The target is a YlbF family regulator from a Spirochaetota bacterium.

Target sequence: MSDIEDIKQKAYELANSIAEHPVATRYFSLLQQMNEDEEALQLLSRLVEHGKKLNQKMESGEIDIENDPVSVELREALIEKPLVKEFVTAQNEYLGLIKEIMEILHHRLNP

Starting nanobody, numbered sequentially along the chain: DVQLQASGGGSVQAGGSLRLSCVASQNVSDYTALGWYRQVPGSQRERVALILQGLLFYAGSVEGRFTISRDNAKNSIYLQMNNLKPEDSAVYYCRALGRHSYWGQGTQVTVSS

Structure prediction before any mutation:
Amino acid sequence: MSDIEDIKQKAYELANSIAEHPVATRYFSLLQQMNEDEEALQLLSRLVEHGKKLNQKMESGEIDIENDPVSVELREALIEKPLVKEFVTAQNEYLGLIKEIMEILHHRLNP
Amino acid sequence: DVQLQASGGGSVQAGGSLRLSCVASQNVSDYTALGWYRQVPGSQRERVALILQGLLFYAGSVEGRFTISRDNAKNSIYLQMNNLKPEDSAVYYCRALGRHSYWGQGTQVTVSS
């Protein structure tokens, strides 16, 4: 087995370990639930688009998020549809794990 | 607002294949979800396939026969349909899910026995 193929095999083993970790299993389980729930998908899309709009308002100096009508509506929708909040939380945790792994690789390869 | 242009429909005999294409006016990588839906007259649209967070989901009736894909360079979404059955006859719509649901115009698929 070539040295390159050995490196690839270790990458598969790492991926398997990640896939079995509760952070990953929770994320992928919630992703499947999102896939099965059209209302949740639409709410997630509204949340993502509103986040982009808030960034634009912050760049222009508009910062009254507490009284923004869309922000208020979305907060109430998230209370009624907790799956979306659970998914975003799980996604952040999963992506955080992936980021830490990538940082380990970067540190070891660029001392 | 994105504009979606679907194409590739047609008539085919059972067991045949078709490939649907959908060209978007904006970068398809910017959308939370991308999908293909179909509708038989008198029924609601049903989801056939979805790309969500880079993962692919299929309706049970088409799994193993249909493949959704995207080409970000061409701002396009595809549906490869193999081993077609008369039950697959419908108008097929592509969808991009962003601020709103954006739909292409339909393309007719007719599968004869």

All structures and effects here are computed, not measured, with each effect reflecting how a prediction rates the interface.

Q: The starting nanobody has no reliably modelled placement, so Arg99 in its CDR3 has no known partners. What does R99H do?

A: The predicted effect is neutral, and the starting design stays. His99 is modelled against the target's Arg46 and Glu49, with a backbone hydrogen bond to Gln42, but these contacts bring no overall gain.

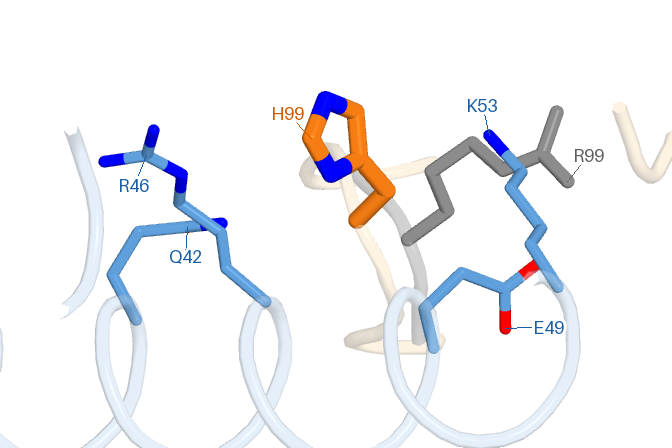
R99H beside target residues Gln42, Arg46, Glu49 and Lys53, with the old side chain gray, the new one orange and the target's residues blue. These views use one predicted model apiece and draw its polar contacts as dashes; a bond that most other predictions lack is treated as absent in the text.

Q: Leu97, also in CDR3, likewise has no contacts we can trust. What about L97M?

A: This has a positive predicted effect, and the mutant becomes the best design so far. Met97 lies against the target's Leu41 and Gln42. Its longer, flexible nonpolar side chain may settle onto this helical surface more easily than branched leucine.

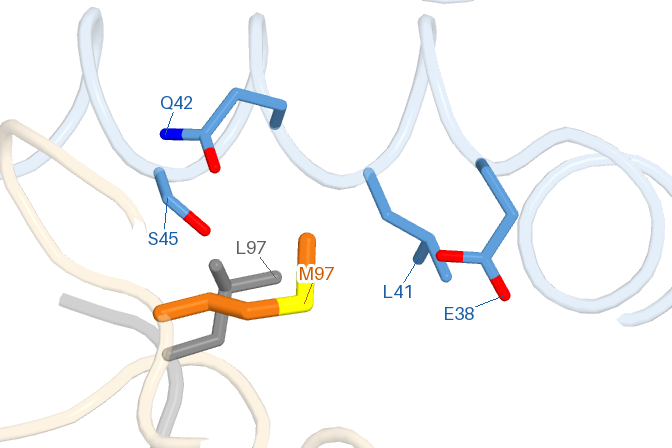
L97M with target residues Glu38, Leu41, Gln42 and Ser45.

Q: With Met97 in place, Phe57 in CDR2 rests on the target's Leu31 and Asn35. How does F57Y fare?

A: The predicted effect is negative, so Phe57 stays. The mutant can no longer be placed reliably on the target. Tyrosine adds only a hydroxyl, which suggests the site has little tolerance for extra length or polarity.

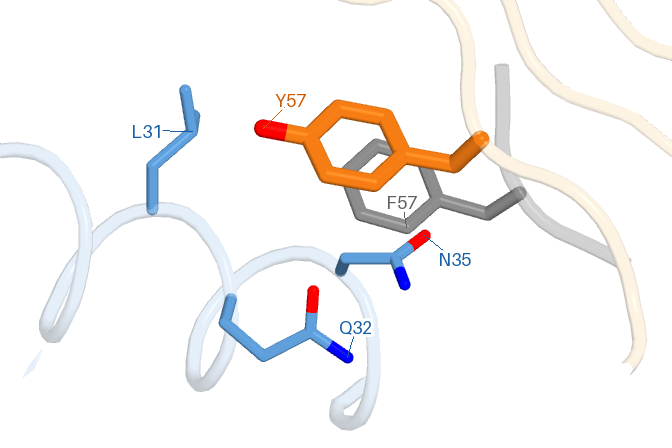
F57Y with target residues Leu31, Gln32 and Asn35.

Q: What if F57T puts a small polar side chain in place of that same ring on Leu31 and Asn35?

A: The predicted effect is strongly negative, and the substitution is dropped. Again no dependable binding arrangement emerges. Threonine probably offers too little nonpolar surface to replace the ring.

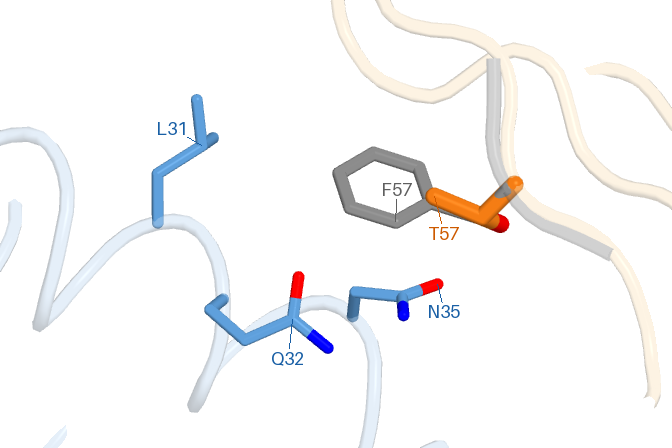
F57T laid onto the earlier design's pose, with target residues Leu31, Gln32 and Asn35.

Q: In the design carrying Met97, the binder's Arg99 sits near the target's Lys53, which shares its positive charge. What does R99H do here?

A: This time the predicted effect is positive, and His99 joins the best design so far. Its backbone forms a hydrogen bond to the target's Glu49, and a mostly uncharged histidine plausibly relieves repulsion from Lys53. The substitution made no difference before, so its benefit seems to depend on Met97, perhaps because that residue helps settle the loop on the target.

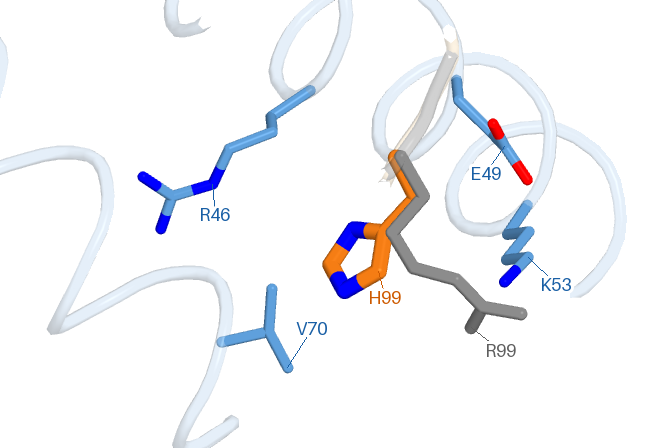
R99H with target residues Arg46, Glu49, Lys53 and Val70.

Q: Phe57 still lies on the target's Leu31 and Asn35. How does F57T fare with both Met97 and His99 present?

A: It gives a negative predicted effect, and Phe57 is retained. Thr57 touches both residues and adds a hydrogen bond to Asn35. The binder's Leu50 and Leu52 gain contacts with the target's Leu41 and Leu44 respectively, while its Thr32 shifts from Leu44 to Val48. However, the binder's Arg47 loses its hydrogen bond to Asn35 and its salt bridge with Glu38. The ring may help hold those neighbouring polar interactions in position.

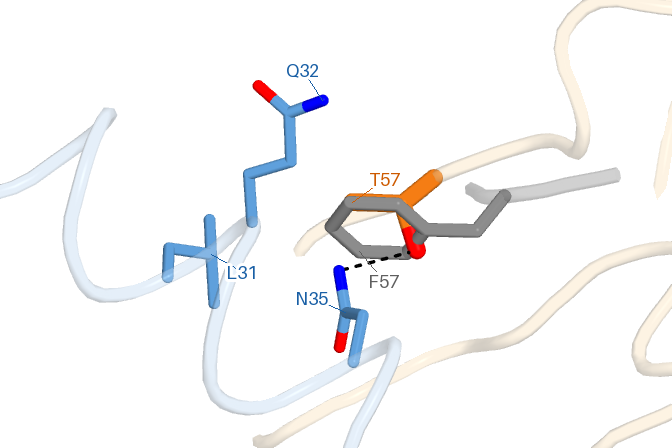
F57T with target residues Leu31, Gln32 and Asn35.

Q: His100 in CDR3 only grazes the target's Gln42. What comes of H100Y?

A: The predicted effect is positive, and Tyr100 is carried forward. Tyrosine makes just as little contact with Gln42, so the contacts do not explain the gain. An influence on the loop's shape is one possibility.

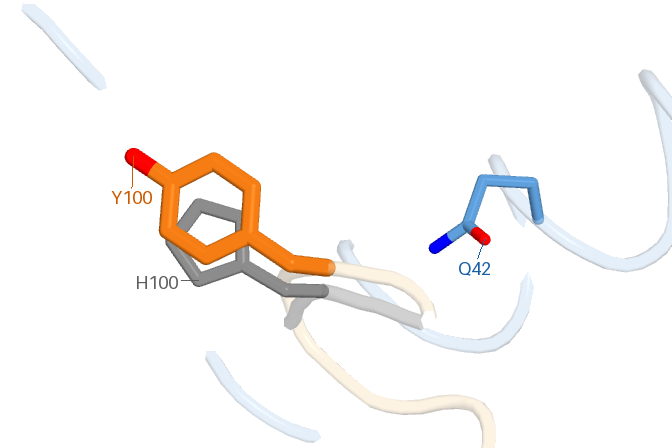
H100Y with target residue Gln42.

Q: Thr32 in CDR1 sits against the target's Leu44 and Ser45. What happens when T32A trims it?

A: The prediction is essentially unchanged, so Thr32 remains. Ala32 keeps both contacts and also meets Val48. Elsewhere, the binder's Asp30 gains a salt bridge with the target's Lys52 and its Leu50 reaches Leu41, while its Tyr37 and Arg47 lose their hold on Glu38. These gains and losses may cancel, and threonine's hydroxyl appears dispensable.

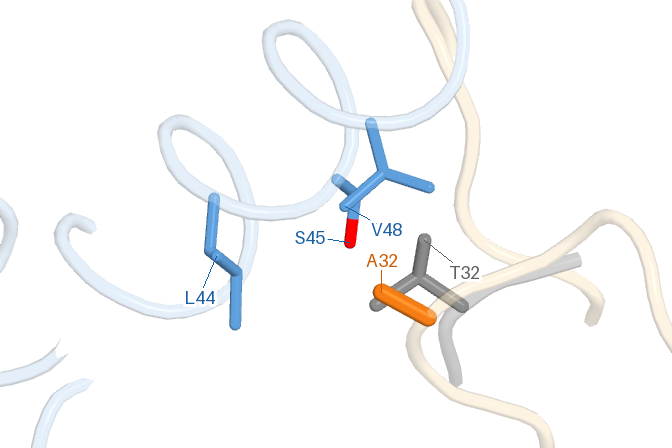
T32A with target residues Leu44, Ser45 and Val48.

Q: The binder's Tyr100 is hardly in contact with the target's Gln42. What does Y100T do?

A: Here the predicted effect is negative, and we keep tyrosine. Thr100 has the same marginal contact, which leaves the difference unexplained. A short, branched side chain might suit the loop's conformation less well.

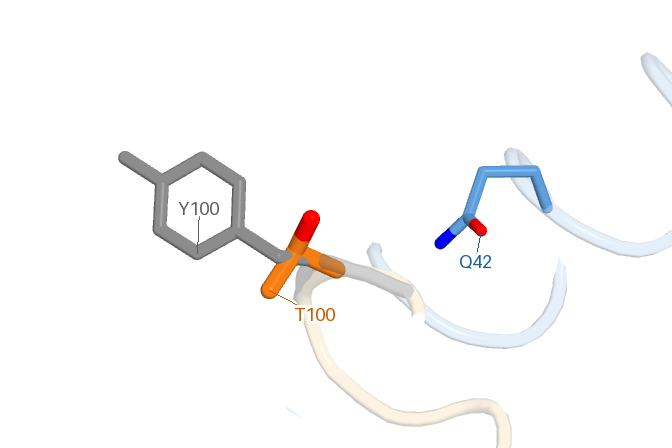
Y100T with target residue Gln42.

Q: Leu55 in CDR2 touches the target's Leu31. How about L55Y?

A: A positive predicted effect makes this mutant the best design so far. Tyr55 keeps the contact with Leu31 and extends to the target's Phe28. The broad ring probably covers more of this hydrophobic patch than leucine can, with an aromatic partner within reach.

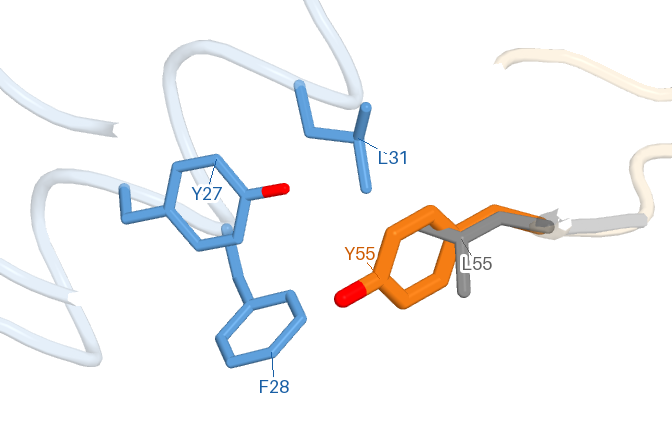
L55Y with target residues Tyr27, Phe28 and Leu31.

Q: Tyr100 still just brushes the target's Gln42. What if Y100K introduces a positive charge?

A: The predicted effect is neutral, and Tyr100 stays. Lys100 is equally peripheral. The binder's neighbouring His99 gains a hydrogen bond and close contact with the target's Glu49 but loses a backbone hydrogen bond to Gln42. Evidently a ring is not required at position 100. Tyrosine and lysine both reach further than histidine or threonine, but the contacts do not show why that would matter.

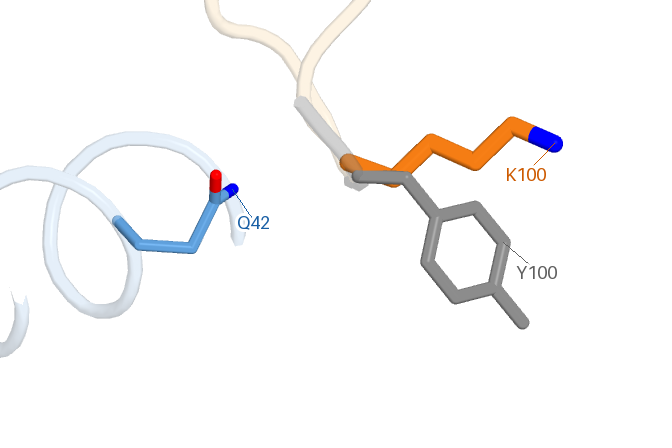
Y100K with target residue Gln42.

Q: Asp30 in CDR1 makes only glancing contact with the target's Lys52. What follows from D30Y?

A: The predicted effect is positive, and Tyr30 enters the best design so far. It lies against the target's Glu49 and Lys52 and forms a backbone hydrogen bond to Lys52, although the binder's Ser101 loses a backbone hydrogen bond to Gln42. A ring can rest along the carbon chains of charged residues, which probably offers more than a barely engaged aspartate. Removing a negative charge near Glu49 may also help.

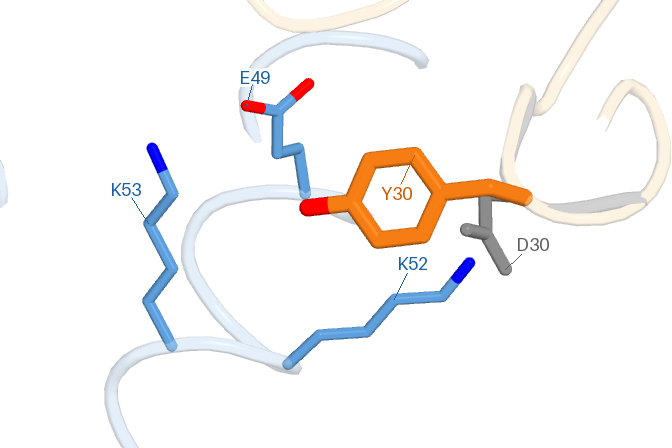
D30Y with target residues Glu49, Lys52 and Lys53.

Q: Arg95 in CDR3 forms a salt bridge with the target's Glu38. What does R95N do?

A: Its predicted effect is strongly negative, so Arg95 is kept. The mutant has no dependable position on the target. Asparagine has neither arginine's charge nor its reach, which suggests that this salt bridge anchors the interface.

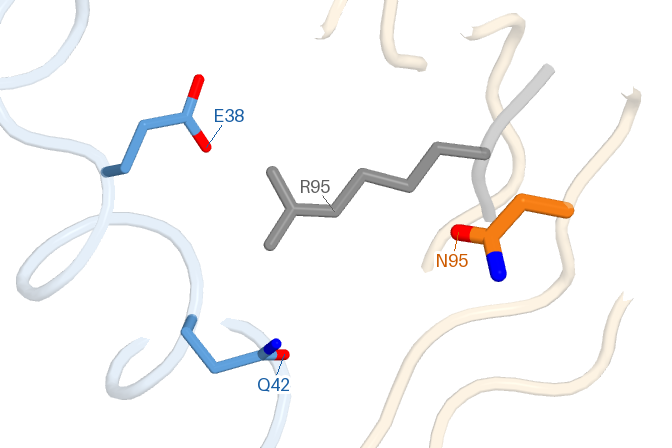
R95N with target residues Glu38 and Gln42.

Q: The binder's Thr32 still rests on the target's Leu44 and Ser45. What happens when T32M lengthens it?

A: The predicted effect comes out negative, and threonine stays. Met32 touches Leu44 and Val48 but leaves Ser45. The binder's Tyr37 also loses close contact with the target's Glu38, as does its Leu50 with Leu41. Since alanine is tolerated, the likely problem is bulk that nudges the surfaces out of register.

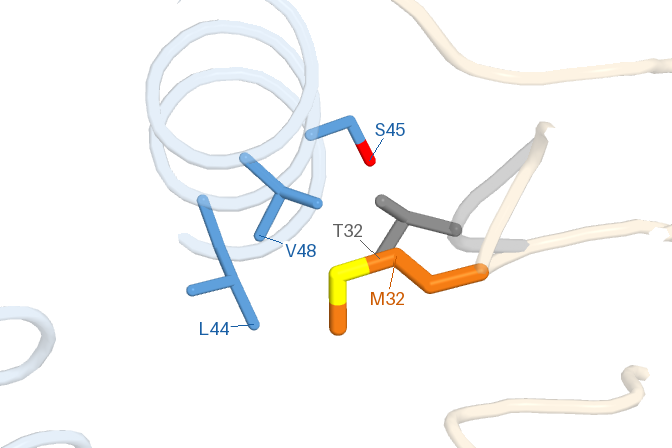
T32M with target residues Leu44, Ser45 and Val48.

Q: How does F57W fare, placing a larger ring where the binder's Phe57 meets the target's Leu31 and Asn35?

A: The predicted effect is negative, and the substitution is set aside. Trp57 touches Asn35 but no longer Leu31, and the binder's Arg47 loses a hydrogen bond and close contact with Asn35. The larger ring probably cannot sit as phenylalanine does and disturbs its neighbour.

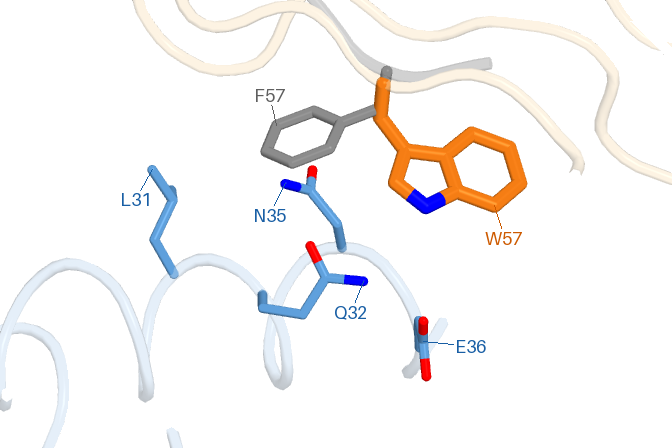
F57W with target residues Leu31, Gln32, Asn35 and Glu36.

Q: And F57I, which puts a branched nonpolar side chain in place of the ring on Leu31 and Asn35?

A: This mutant has a strongly negative predicted effect, and Phe57 remains. Ile57 touches both target residues, and the binder's His99 even gains contact with the target's Arg46, so the contacts do not account for the drop. Taken with tyrosine, threonine and tryptophan, the result suggests that the site favors phenylalanine's particular size and flat, nonpolar shape.

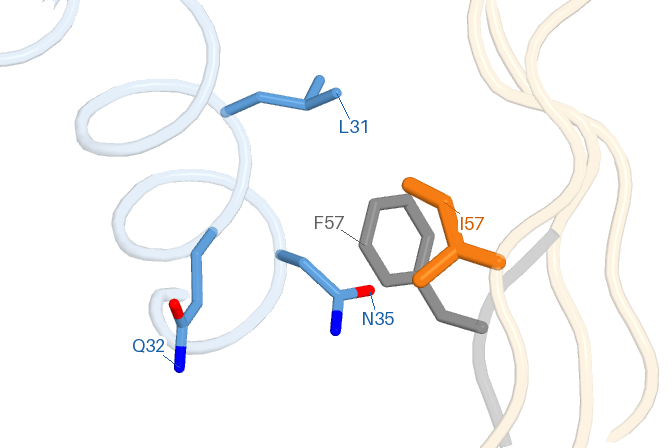
F57I with target residues Leu31, Gln32 and Asn35.

The best design overall carries D30Y/L55Y/L97M/R99H/H100Y. Its predicted improvement over the start is large, and its interface is modelled with confidence.

Final sequence: DVQLQASGGGSVQAGGSLRLSCVASQNVSYYTALGWYRQVPGSQRERVALILQGYLFYAGSVEGRFTISRDNAKNSIYLQMNNLKPEDSAVYYCRAMGHYSYWGQGTQVTVSS

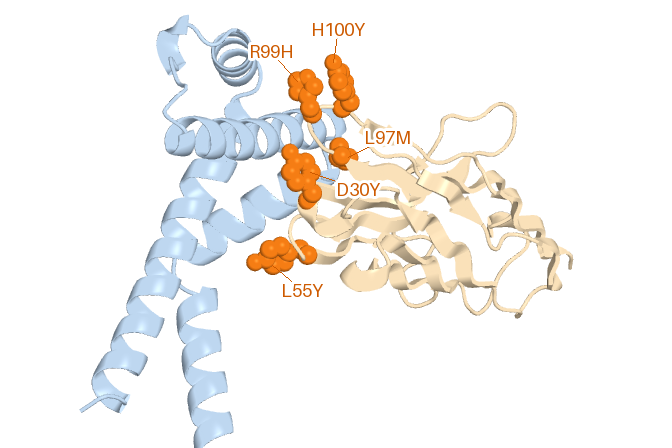
The whole final complex, with the target pale blue, the binder pale orange and the side chains that differ from the start as orange spheres.

So what does this target want from a binder? The predictions favor a polar anchor flanked by well-fitted nonpolar contacts along its helical surface. The target's Glu38 takes salt bridges from the binder's Arg95 and framework Arg47, and a hydrogen bond from framework Tyr37. Arg47 also bonds to the target's Asn35. Of these binder residues, only Arg95 is tested directly, and the result favors a long, positive side chain.

On one side, the target's Tyr27, Phe28 and Leu31 suit an aromatic residue at binder position 55, while Leu31 and Asn35 favor phenylalanine at 57. The target's Leu41 is covered by the binder's Leu50, Leu52 and Met97, with methionine preferred to leucine at 97. Polar contacts complete this region: the binder's Gln53 bonds to the target's Gln91, and its Gly98, His99 and Ser101 bond to Gln42.

On the other side, the target's Leu44 and Ser45 favor a small residue at binder position 32, and Glu49 and Lys52 favor tyrosine over aspartate at 30. With Met97 present, histidine is preferred at 99. Tyrosine and lysine fare alike at 100, for reasons the contacts leave open.

The predictions argue against losing Arg95, against any of the tested replacements for Phe57, and against bulk at 32, threonine at 100 or arginine at 99 near the target's Lys53. They also show that a new contact is not enough by itself, since several mutants gain one while losing others and end up no better.